# Designing a minibinder against a DUF1569 protein

The target is a DUF1569 domain-containing protein from Flavobacteriaceae.

Target sequence: MPRDILAKLKEDTPAAWGMMTPQHMLEHLEMSYRIAAGQIQDFEIVTPLEYIEKVRETLWNYQPMPKNYGFPLLPKDKLADLKHENLDTAKKQLLEARKAYLQFFRENPNATTKNAVFGEPSKFEWELLERKHINHHFEQFGLW

Starting binder: MDQEEKESKVFKALKFVMKRVMKAIDADEDDEEKKEKEKKKLKEQIKKIFDYIKKNLNGDDPQVFSLIEFQSYLLYMLDNN

All structures and binding outcomes here are computed predictions, not experimental measurements.

## 1. What does D79E do in the binder's third helix?

D79E leaves predicted binding about the same. Glutamate keeps the negative charge and adds a little reach, but neither version can be placed reliably on the target, so there are no contacts to compare. The starting design remains the baseline.

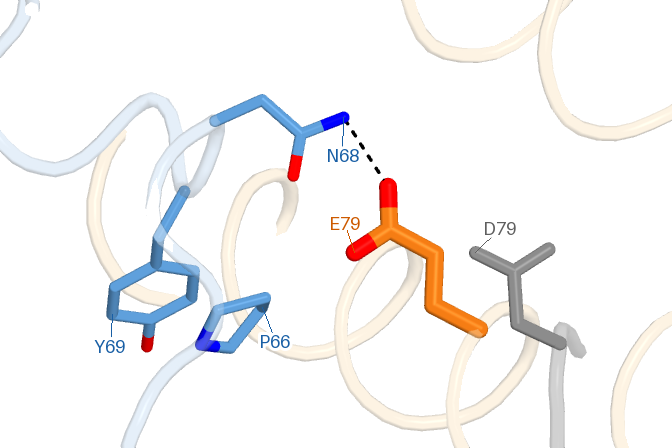
D79E near target P66, N68 and Y69, with the old side chain in gray, the new one in orange and target residues in blue. In every panel, a dashed line is a polar contact in that particular model; the description keeps to bonds found in a majority of the models.

## 2. How does L75F fare in the same helix?

L75F is predicted to improve binding and becomes the baseline. The binder now takes a defined position, with F75 against target Y69. A contact between two aromatic rings may provide an anchor that leucine could not.

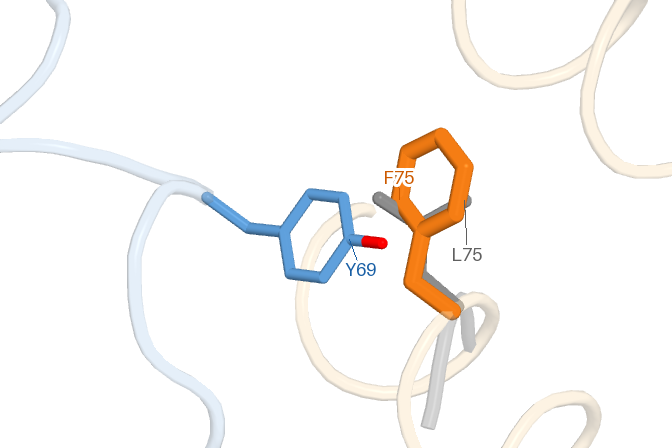
L75F beside target Y69.

## 3. What happens with F70N+Y73Q?

F70N+Y73Q brings a large predicted gain, and both changes are kept. In helix 3, F70 lay against target V46, T47 and V117; N70 meets V117 and F118 and hydrogen-bonds to H133. Q73 gives up the tyrosine's contacts with target V55 and V117, but still hydrogen-bonds to T58 and touches F118, and now reaches K132.

Binder L14 takes over from F11 at target V46, and binder K15 forms a salt bridge with target E44. The smaller amides may let the helices seat better, though this variant cannot separate their contributions.

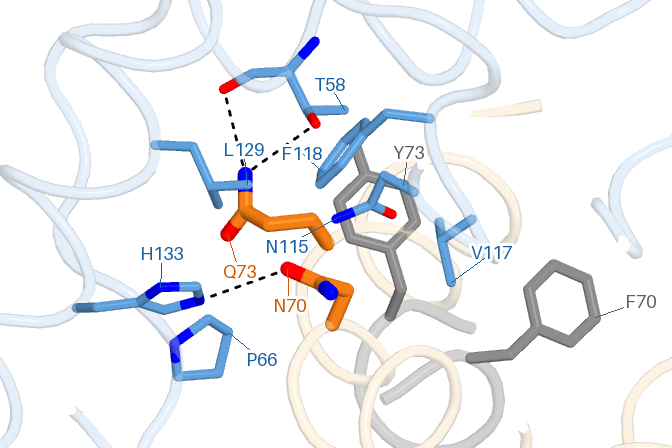
F70N+Y73Q among target T58, N115, V117, F118 and H133.

## 4. What is the effect of M18F in helix 1?

With M18F, predicted affinity rises, and the change joins the baseline. Methionine touched target T47 and P48, while phenylalanine also reaches V46 and V55. The broad ring probably covers this largely nonpolar patch more fully.

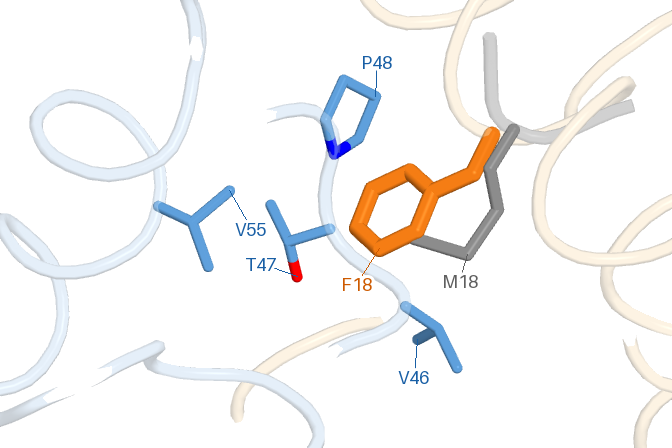
M18F with target V46, T47, P48 and V55.

## 5. How does the binder respond to S72P?

S72P is predicted to impair binding severely and is dropped. Serine rested against target P66 and hydrogen-bonded to its backbone; with proline, the model finds no dependable binding arrangement. Proline cannot donate that bond, and it probably also distorts helix 3.

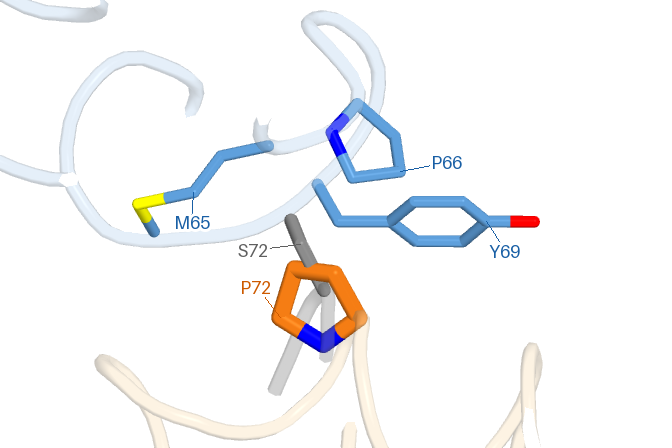
S72P near target M65, P66 and Y69.

## 6. What comes of K23L+K54W?

The modelled interface deteriorates sharply with K23L+K54W, so the baseline stands. In helix 1, K23 only grazed target Y51, and leucine makes no lasting contact. In helix 2, W54 keeps the lysine's contact with target L74 and adds F71, but loses a hydrogen bond to the P72 backbone.

Binder F18 also leaves target V46, and binder D26 leaves target Y51. Helix 1 may be seated less well, but either change could be responsible.

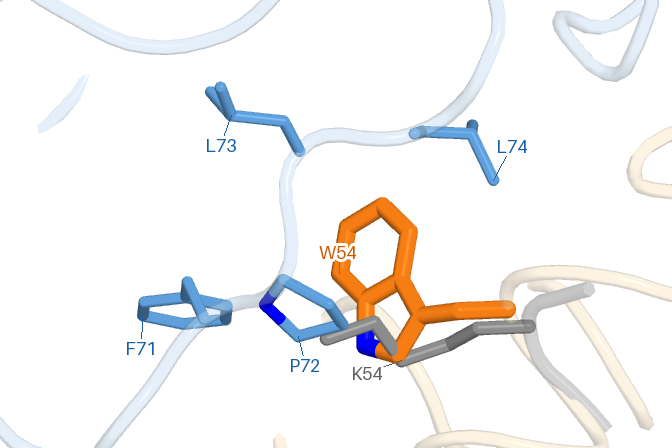
K54W beside target F71, P72 and L74.

## 7. How does K54Q+G59Q+Y76W compare?

K54Q+G59Q+Y76W is more likely to bind, by the model, and all three changes carry forward. Q54 stays against target L74 without the bond to P72, so that bond appears dispensable. In the loop before helix 3, G59 only brushed target K78 and A80, whereas Q59 lies against F71 and L74.

In helix 3, W76 keeps the tyrosine's contact with target P66 and trades Y69 for T58 and N61. The larger side chains at 59 and 76 plausibly cover more surface, but no single change can take the credit.

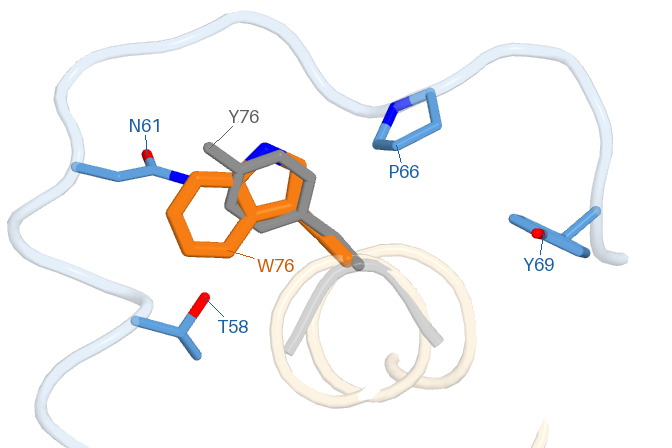
Y76W with target T58, N61, P66 and Y69.

## 8. What does K15R do in helix 1?

Predicted affinity is essentially unchanged by K15R, and the baseline keeps lysine. Both residues form a salt bridge with target E44 and touch V46, so either long, positive side chain seems to serve.

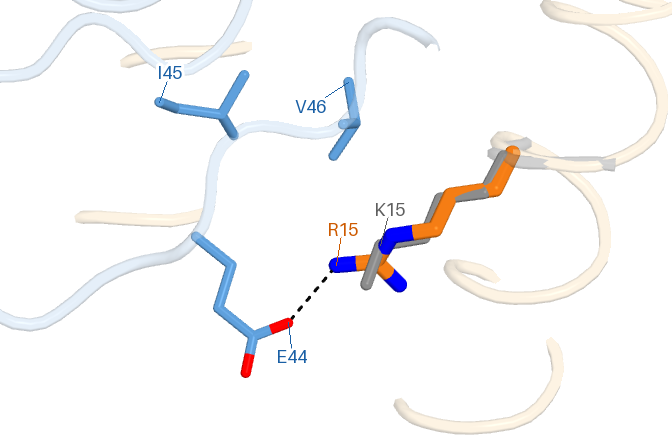
K15R beside target E44, I45 and V46.

## 9. What happens when N70F restores the original residue?

N70F causes a large predicted loss and is not kept. In this baseline, asparagine hydrogen-bonds to target N115 and touches V117 and F118. Phenylalanine keeps only V117 and turns toward V46 and T47.

The whole binder shifts: its L14 and F18 leave target V46, and its K15 loses the salt bridge. The ring appears to compete with helix 1 for that patch. This reversal isolates the value of N70 in the model.

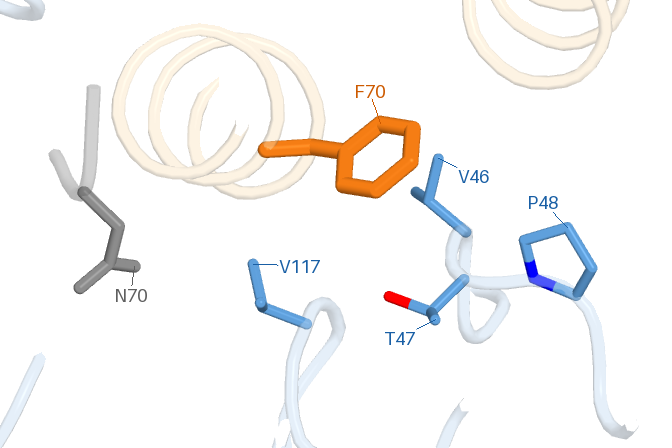
N70F near target V46, T47, P48 and V117, with the old binder laid onto the new pose.

## 10. How does Q73F play out?

Predicted affinity falls steeply with Q73F, and glutamine stays. The ring keeps target F118 and K132 and adds L59, M65 and L129, but cannot make glutamine's hydrogen bond to the T58 backbone. Binder K19 also loses its salt bridge with target E50. The extra nonpolar contact apparently fails to repay the lost bond and altered fit.

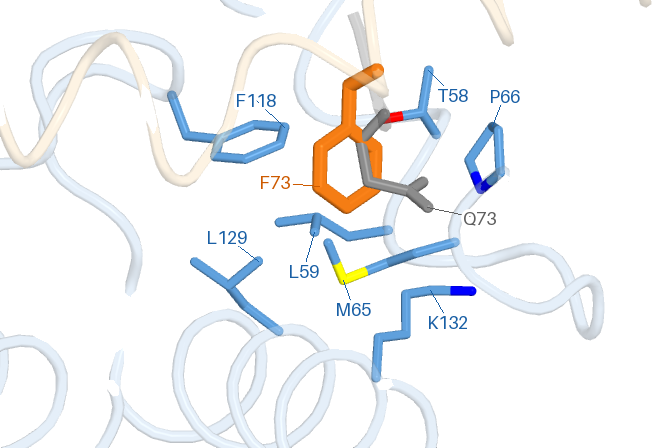
Q73F among target T58, L59, M65, F118, L129 and K132.

## 11. What does P62L do at the start of helix 3?

P62L makes the design much less likely to bind, by the model, and is set aside. Proline sits against target M31, I40 and F43, while leucine reaches only I40. Nearby, binder S66 loses its hydrogen bond to the target's A116 backbone. Proline often suits the first turn of a helix, and its compact ring probably fits this spot better.

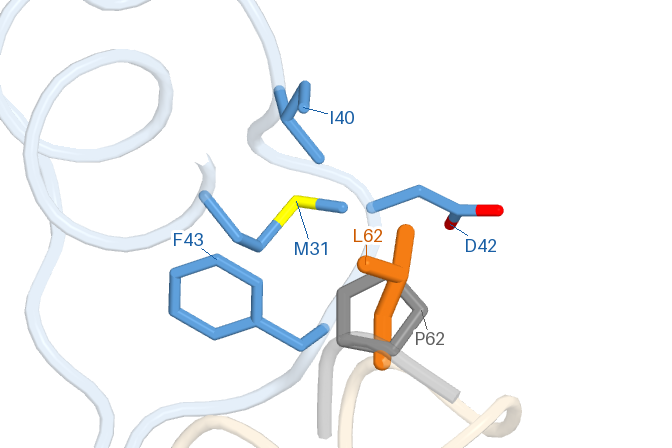
P62L with target M31, I40 and F43.

## 12. What follows from F75V?

F75V is predicted to impair binding, so phenylalanine remains. Valine still touches target Y69 and adds F71, but hydrogen bonds from binder D79 to target Y69 and from binder N70 to target N115 disappear. Since leucine also did less well, the aromatic ring may be what holds this end of helix 3 in place.

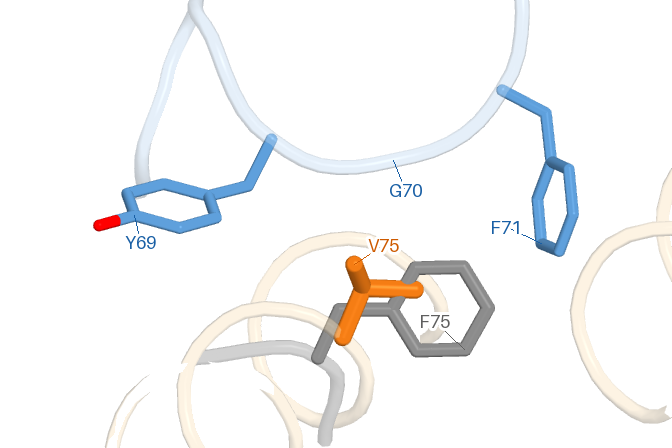
F75V near target Y69, G70 and F71.

## 13. How does M22F fare in helix 1?

The result of M22F is a large predicted loss, leaving the baseline as it is. Both side chains touch target Y51, K54 and V55, so those contacts do not explain it. Binder D26 loses target Y51 and binder N70 loses its bond to target N115, perhaps because the rigid ring nudges the binder out of position.

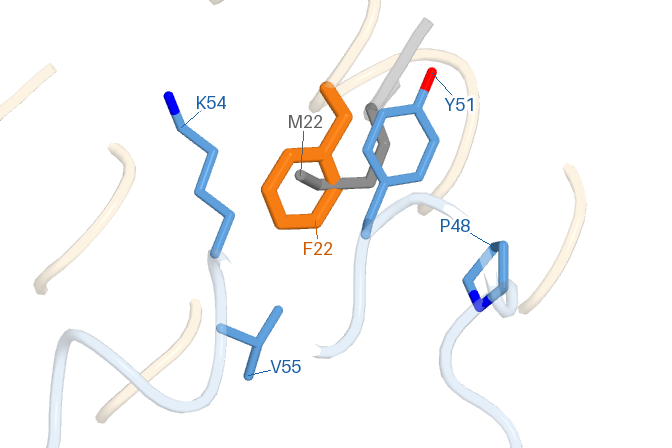
M22F beside target Y51, K54 and V55.

## 14. What is the effect of K19R+K43R+F50A?

K19R+K43R+F50A is predicted to impair binding greatly, and none of the changes is adopted. In helix 1, R19 keeps lysine's contact with target P48 and its salt bridge with E50. Positions 43 and 50, in helix 2, have no stable target contact before or after.

Further away, binder F18 loses target V46 and binder L67 loses target A116. Removing the F50 ring might loosen the binder's own core, but the cause is not isolated.

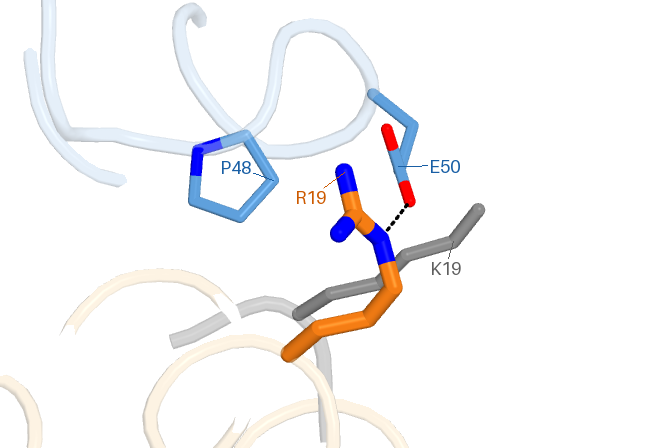
K19R with target P48 and E50.

## 15. What happens with M22Q+I25V+N70T?

With M22Q+I25V+N70T, the modelled interface deteriorates markedly, and the baseline is retained. Q22 keeps target Y51 and K54 but loses V55, and V25 loses isoleucine's faint contact with target K54. T70 abandons target N115, V117 and F118 for V46.

As with N70F, binder F18 leaves target V46 and the K15 salt bridge breaks. That resemblance points toward position 70, although the helix 1 changes may contribute.

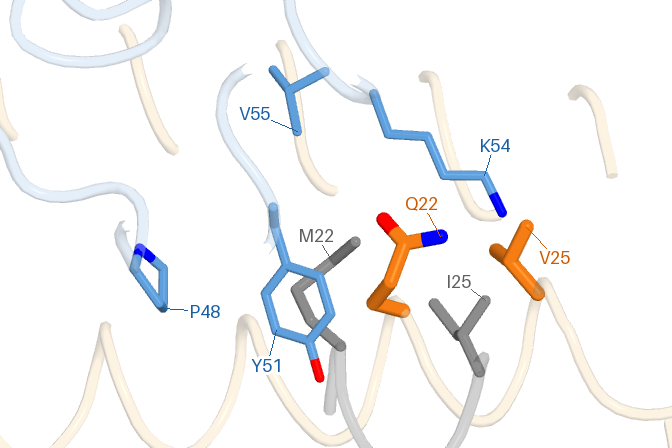
M22Q+I25V near target P48, Y51, K54 and V55.

## 16. How do K15R and Q73F behave together?

K15R+Q73F lowers predicted affinity sharply and is not carried forward. R15 keeps the salt bridge with target E44 and adds hydrogen bonds to the I45 and V46 backbone. F73 again loses the bond to target T58, and binder K19 again parts from target E50. Given the two single variants, Q73F is the likely cause.

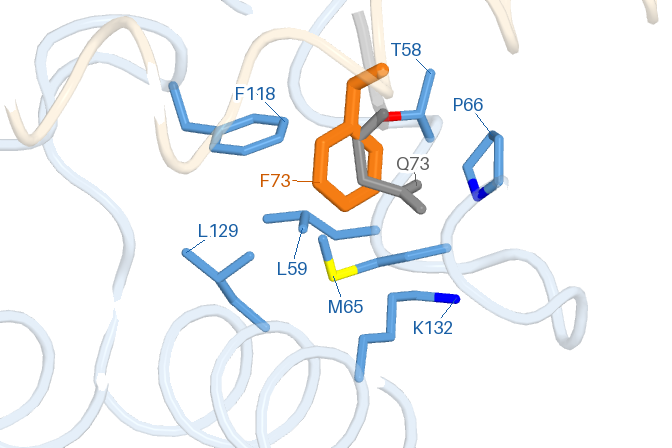
Q73F among target T58, L59, M65, F118, L129 and K132.

## Which design comes out ahead?

The best is variant 7, which carries M18F+K54Q+G59Q+F70N+Y73Q+L75F+Y76W. Its interface is modelled with confidence, and its predicted binding is far better than the start's.

Final binder: MDQEEKESKVFKALKFVFKRVMKAIDADEDDEEKKEKEKKKLKEQIKKIFDYIQKNLNQDDPQVFSLIENQSQLFWMLDNN

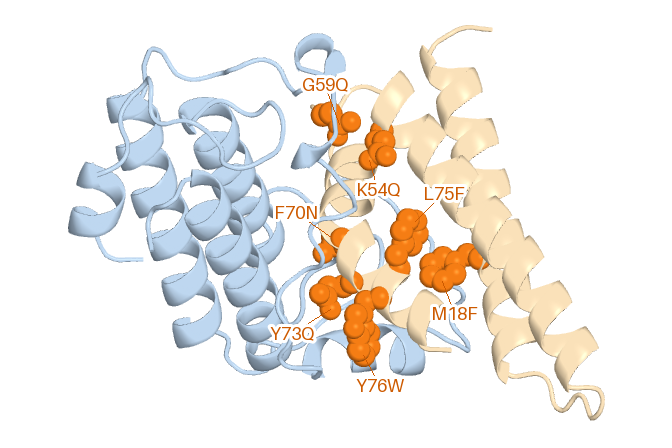
The final complex, with the target in pale blue, the binder in pale orange and side chains that differ from the start as orange spheres.

## What does this target want from a binder?

The predictions favor an interface carried by helices 3 and 1. In helix 3, they favor proline at 62 against target M31, I40 and F43, and an aromatic ring at 75 against target Y69. Between these lie modest hydrogen-bonding side chains: N70 to target N115, S72 to the target's P66 backbone and Q73 to its T58 backbone. W76, Q54 and Q59 are supported only as a group.

In helix 1, the model prefers phenylalanine at 18 over target V46, T47, P48 and V55, and flexible methionine at 22. Positive side chains at 15 and 19 pair with target E44 and E50.

The predictions argue against proline at 72, leucine at 62, valine at 75, and phenylalanine at 22, 70 or 73. Added bulk appears useful only where it leaves the hydrogen bonds and the seating of both helices intact.